Q: The target is bacterial nitrogen regulatory protein P-II: MKLIIAIIQPDRLESVKQELYKEEVNLVTVNEVLGHGRQMGVTEVYRGVKEMGNLLRKIRLEIAVNEDFVERTIKAIIRGAQTGETGDGKIFVLDLVECIRIRTEERGGEAIG

The starting nanobody is: QWQLVESGGGLVQAGGSLRLSCTASGFLSSVFGIGWYRQTAGNEREWVAFIYGEDLLVYADSVKGRFTISRDNAKNTVYLQMNSLKPEDTAVYYCAAFKRDEEDSDTYKDYWGQGTPVTVSS

Here is the predicted structure of the unmutated complex.
């Protein structure tokens, strides 16, 4: 099992959703987040072009999937979110030790979906 | 059940304006995103404009600068103001809401209106 975390542009979310639906990936948690933070001791937009970026509004996706869905999920996110420009975002793939459905106490891959 | 109802579609001449409305049967504060798709004959639905959260507005490139999305939480209504309309804007317009499934908090579900037709004549 993997936990896939994607940070994407807000104007790409609908396209990413459509690509995920095509791959039968429907279990998505979404949040709005503030993008690229400051390095410790560095202040943001006022400090000029040498900053690592501006404070930007982004969408965070969290998707728990079984191993056979990992690659199709990654590809769907890329197809939906990629523009070729800087700021397209990142995908983080984490090992998911356990998933438990609270309602039924199901564990592992059966708790996904 | 949670429902969306569109209104305001019709026939308009190119260069004209039209305002679509979408009224939800529940509170708009309960959705992650709400907005508009459109569909032309023989094509897939394409997204047009969305509001995520309180005020994160996004527009498809084809409508930027011409369309404006807004919401009235007191009326549970979302508006799409369409200005400088072109014949290629002719479509059935669907209101869509993306909200958490009430039976499974890990699942988000799209809710769709029935659609309102818009025809832009040259």

All structures and effects on binding here are computed rather than measured.

What does the binder mutant Y52→F/F98→D do, numbering each chain sequentially?

A: Predicted binding is far weaker than for the starting design, our baseline, and no reliable pose emerges. Y52 in CDR2 had packed on target L13 and E14 and hydrogen-bonded to E14, while F98 in CDR3 lay against target K17 and V30. Losing either the hydroxyl at 52 or the ring at 98 could be responsible.

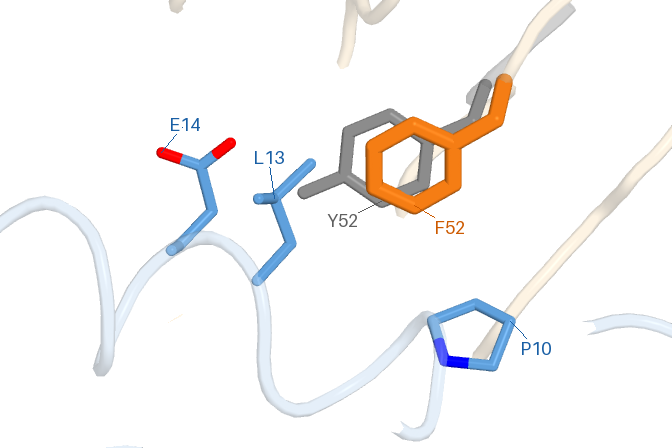
Y52→F beside target P10, L13 and E14, with the old side chain gray, the new one orange and target residues blue. Only one of the repeated predictions is pictured each time, with dashes for its possible hydrogen bonds; a bond that most other predictions lack is treated as absent in the text.

Q: What about Y108→F/D110→Y?

A: This CDR3 pair is computed to be strongly unfavorable, leaving the pose uncertain. In the baseline, Y108 rests on target T29 and V30, and D110 makes a salt bridge to target K17 and a hydrogen bond to Y21. Tyrosine cannot supply that negative charge, though Y108's missing hydroxyl may matter too.

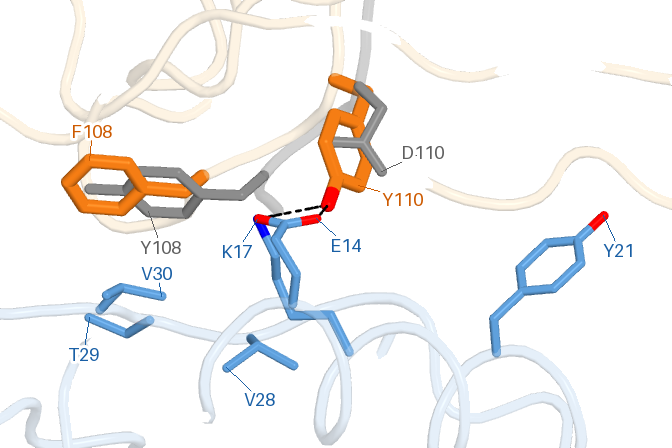
Y108→F/D110→Y near target K17, Y21, T29 and V30.

Q: And F32→M/Y52→L?

A: Predicted binding is much weaker, with no dependable placement. F32 in CDR1 normally sits against target V30, N31 and I59. Both replacements are hydrophobic, but neither has a flat ring, and leucine cannot reproduce Y52's hydrogen bond to target E14. Their effects cannot be separated.

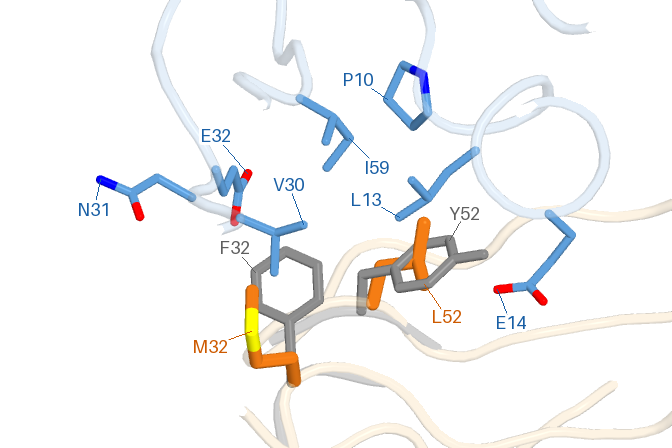
F32→M/Y52→L overlaid on the baseline pose, near target L13, E14, V30 and I59.

Q: How does L56→I fare?

A: Predicted binding is essentially unchanged, and the baseline keeps leucine. Both side chains at this CDR2 position touch target P10, E32 and R57, and binder F32 adds a contact with target E32. The site seems to accept different branching in a hydrophobic group of equal size.

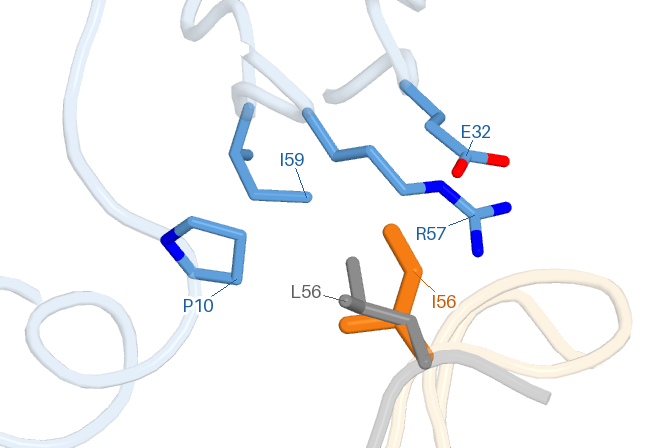
L56→I among target P10, E32, R57 and I59.

Q: And L56→N?

A: That swap is computed to be highly unfavorable, and the binder's position becomes unclear. Asparagine is close to leucine in size but polar, so it probably makes a poor partner for target P10 and the hydrocarbon portions of E32 and R57.

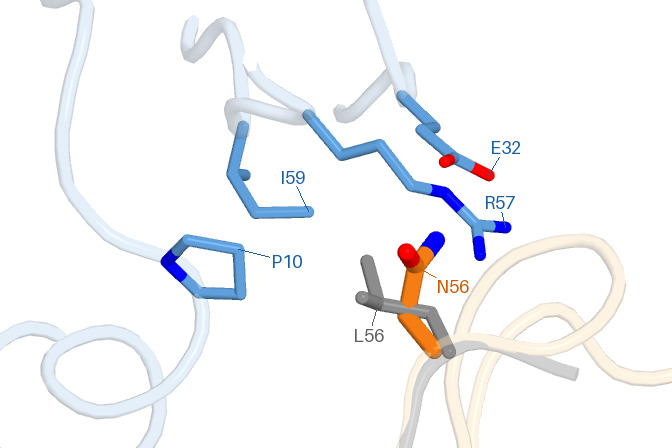
L56→N overlaid on the baseline pose, beside target P10, E32 and R57.

Q: What happens with D55→F/D110→I?

A: Predicted binding is far weaker, without a trustworthy pose. D55 in CDR2 had paired with target R57, and D110 with target K17. Hydrophobic replacements can form neither salt bridge, which plausibly explains the loss without showing which matters more.

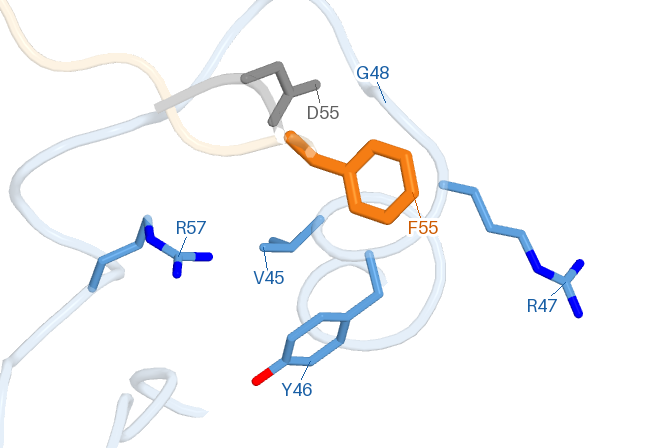
D55→F near target V45, Y46, R47 and R57.

Q: What does F50→V do?

A: It is computed to be unfavorable. Valine at this CDR2 position still touches target E14, but binder Y52 loses its packing on E14 and binder D110 its packing on target Y21. Framework E44 gains a hydrogen bond to target Q18, yet the smaller side chain appears to loosen the overall fit.

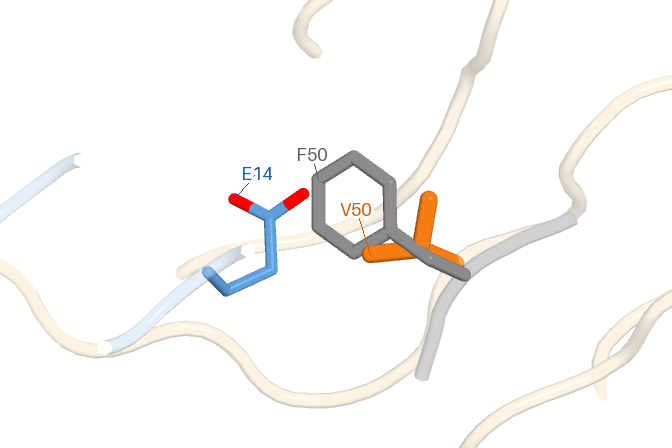
F50→V next to target E14.

Q: How about L56→K/D106→L?

A: Predicted binding becomes much weaker, and the complex cannot be placed reliably. Lysine brings positive charge to where leucine met target R57, whereas D106 in CDR3 only grazed target T29. That makes lysine the likelier cause, though this pair cannot establish it.

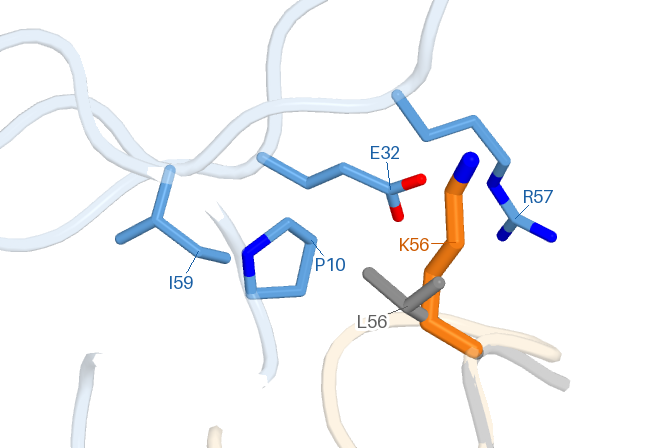
L56→K overlaid on the baseline pose, near target P10, E32 and R57.

Q: And F32→L/E103→D?

A: Together they are computed to be very unfavorable, with no clear pose. E103 in CDR3 had no persistent target contact, so suspicion falls on position 32, where leucine may cover target V30, N31 and I59 less well than a ring.

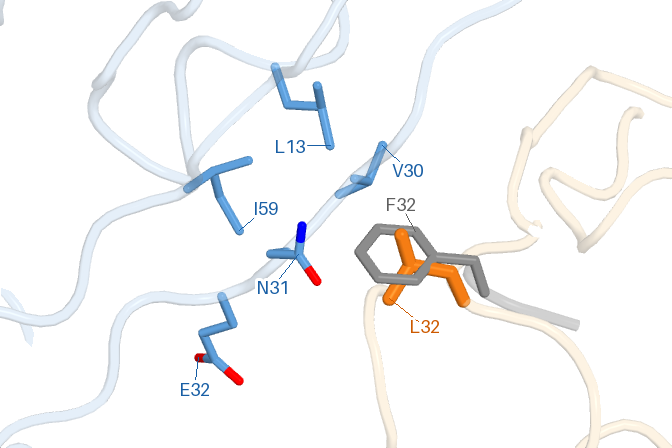
F32→L beside target V30, N31 and I59.

Q: What comes of D106→S?

A: Predicted binding stays about the same, so the baseline retains aspartate. A glancing contact with target T29 becomes a backbone hydrogen bond, without evident benefit. The negative charge here seems dispensable.

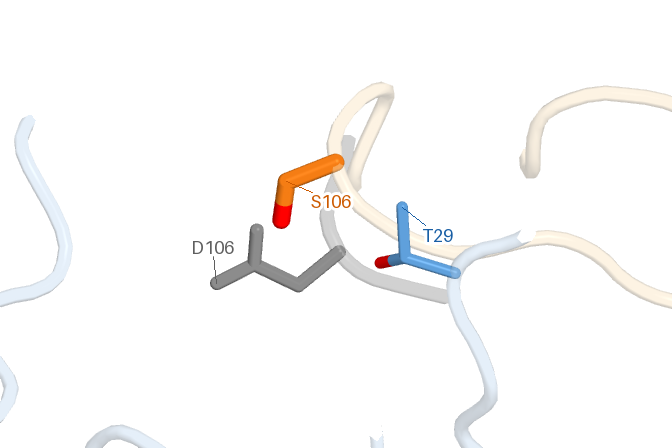
D106→S near target T29, with the old binder overlaid on the new pose.

Q: What about Y108→D?

A: Predicted binding is weaker. The new residue makes a backbone-to-backbone hydrogen bond with target V28 and also bonds to the backbone of V30, while binder F32 picks up target E32. These gains apparently fail to repay the loss of tyrosine's broad packing on target T29 and V30.

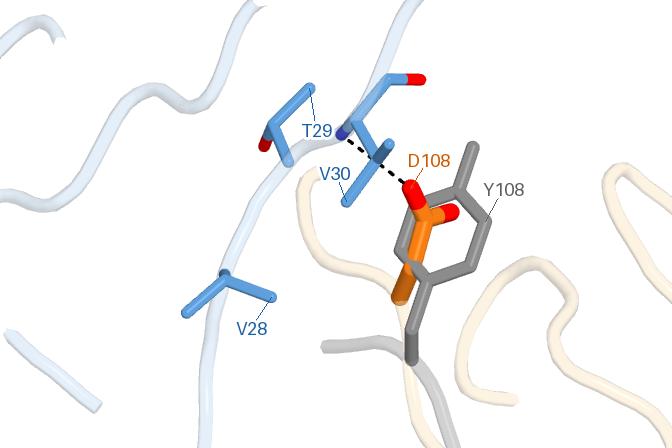
Y108→D alongside target V28, T29 and V30.

Q: How does F98→Y/T107→G fare?

A: It is computed to be favorable, and both CDR3 swaps enter the baseline. Tyrosine preserves the ring's packing on target K17 and V30, while glycine only brushes target L27 and V28, where threonine had packed on L27. The added hydroxyl or a freer backbone might help, but the contacts do not explain the gain.

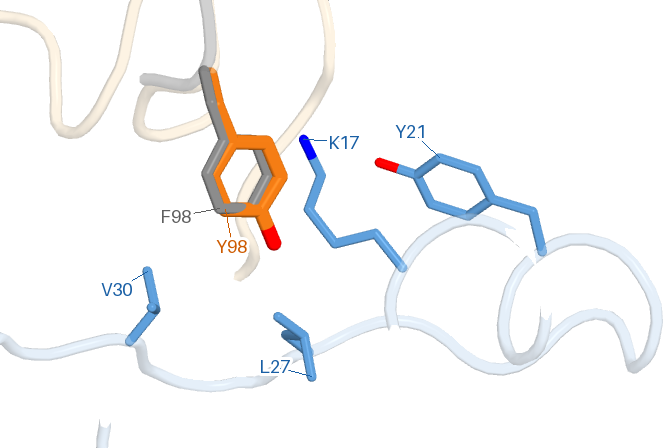
F98→Y among target K17, Y21, L27 and V30.

Q: And L56→R/S105→N?

A: Against the new baseline, predicted binding is far weaker and the pose is unresolved. S105 in CDR3 had no lasting target contact. Arginine at 56 may crowd target P10 or repel R57, consistent with the asparagine and lysine mutants.

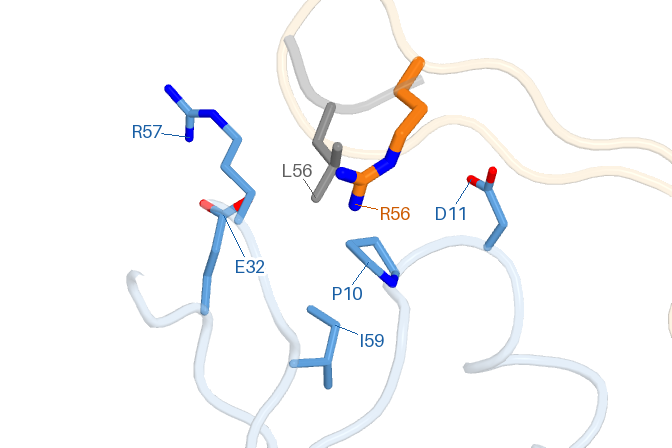
L56→R near target P10, D11, E32 and R57.

Q: What does D55→W/Y108→V do?

A: The pair is computed to be strongly unfavorable and yields no convincing complex. Tryptophan cannot keep the salt bridge to target R57, and valine offers target T29 and V30 much less surface than tyrosine. Either could account for the result.

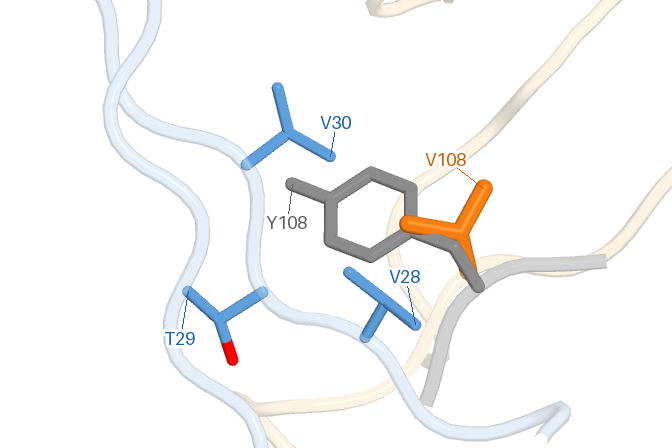
Y108→V beside target V28, T29 and V30.

Q: What about G107→Q?

A: Predicted binding is stronger, so Q107 joins Y98 in the baseline. Glutamine packs on target L27, which glycine hardly reached. Elsewhere, binder F32 trades target V30 for V33, binder L56 trades target E32 for V33, binder Y52 gains target I59, and binder Y98 leaves target V30. Since threonine also touched L27, the benefit may partly reflect this wider resettling.

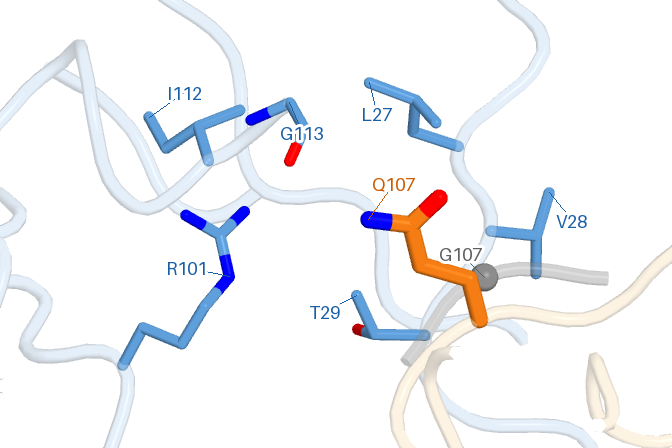
G107→Q near target L27, V28, T29 and R101.

Q: And G53→R?

A: This CDR2 swap makes predicted binding much weaker. Glycine skimmed target V33, and arginine merely skims E32. Binder F32 and Y98 regain target V30, but binder F32, W47 and Y52 lose target V33, D11 and I59, respectively. Binder E54 also comes close to the similarly charged target E32, suggesting that the added bulk shifts the loop into a repulsive arrangement.

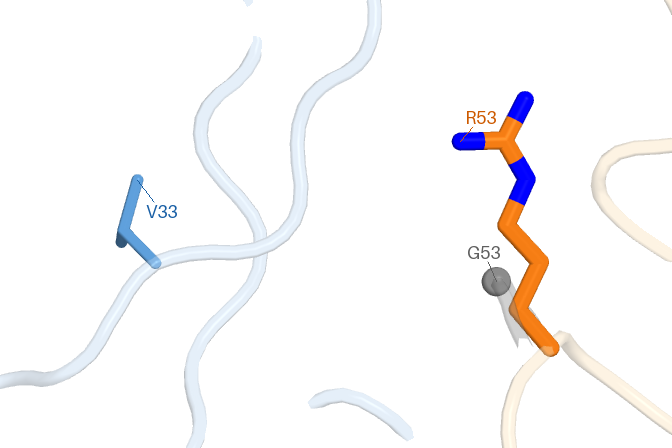
G53→R next to target V33.

Q: How does L57→I/D104→N turn out?

A: It is computed to be highly unfavorable. Position 57 in CDR2 has no sustained target contact either way. D104 in CDR3 had a salt bridge with target R101, whereas neutral asparagine only grazes target L27 and G113. The packing shifts that accompanied Q107 also reverse. The lost charge is the likelier cause, although isoleucine could act indirectly.

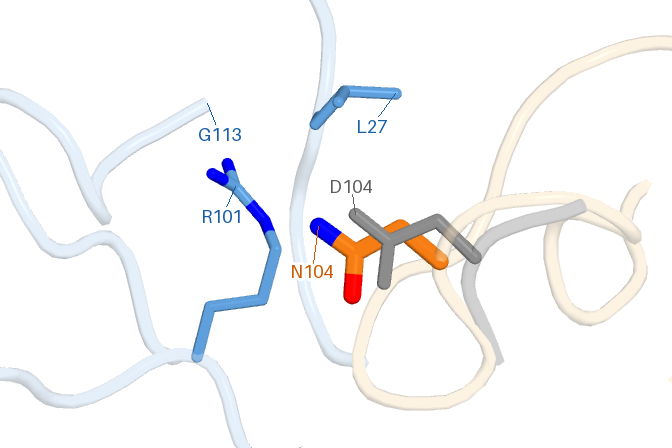
D104→N near target L27, R101 and G113.

Q: What happens with F32→N/Q107→G?

A: Predicted binding is far weaker, with no well-defined pose. F32 had covered target N31, E32, V33 and I59, and Q107 had rested on target L27. Glycine undoes a favorable swap, but an earlier baseline tolerated it, so replacing the ring with a small polar amide probably adds to the damage.

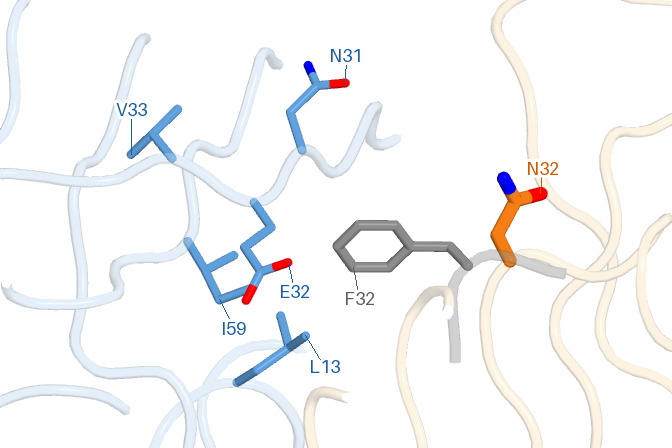
F32→N among target N31, E32, V33 and I59.

Q: Which design is best overall?

A: The one carrying F98→Y/T107→Q. Its predicted binding is stronger than the starting design's, and its interface is modelled with moderate confidence. Its sequence is: QWQLVESGGGLVQAGGSLRLSCTASGFLSSVFGIGWYRQTAGNEREWVAFIYGEDLLVYADSVKGRFTISRDNAKNTVYLQMNSLKPEDTAVYYCAAYKRDEEDSDQYKDYWGQGTPVTVSS

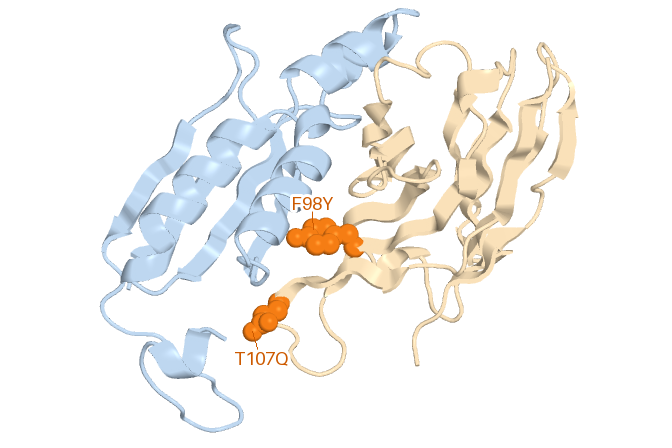
The whole complex, with the target pale blue, the binder pale orange and the F98→Y/T107→Q side chains as orange spheres.

Q: What does this target want from a binder?

A: The predictions favor aromatic side chains along the target strand from T29 to V33, supplied by binder F32, Y98 and Y108. In the final model, Y98 also hydrogen-bonds to target N31, and Q107 rests on target L27. Binder Y37, W47, F50 and Y52 gather around E14 on the target's helix, though the framework pair, Y37 and W47, is untested. Binder position 56 suits leucine or isoleucine against target P10.

Around this packing, the models favor acidic binder residues facing basic target ones: D55 with R38 and R57, D104 with R101, and D110 with K17. Support for these charges, as for F32, Y52 and Y98, comes from contacts and paired swaps, so their individual importance is less certain.

The predictions argue against shrinking the interface rings, neutralizing those aspartates, placing polar or positive side chains at 56, or putting arginine at 53.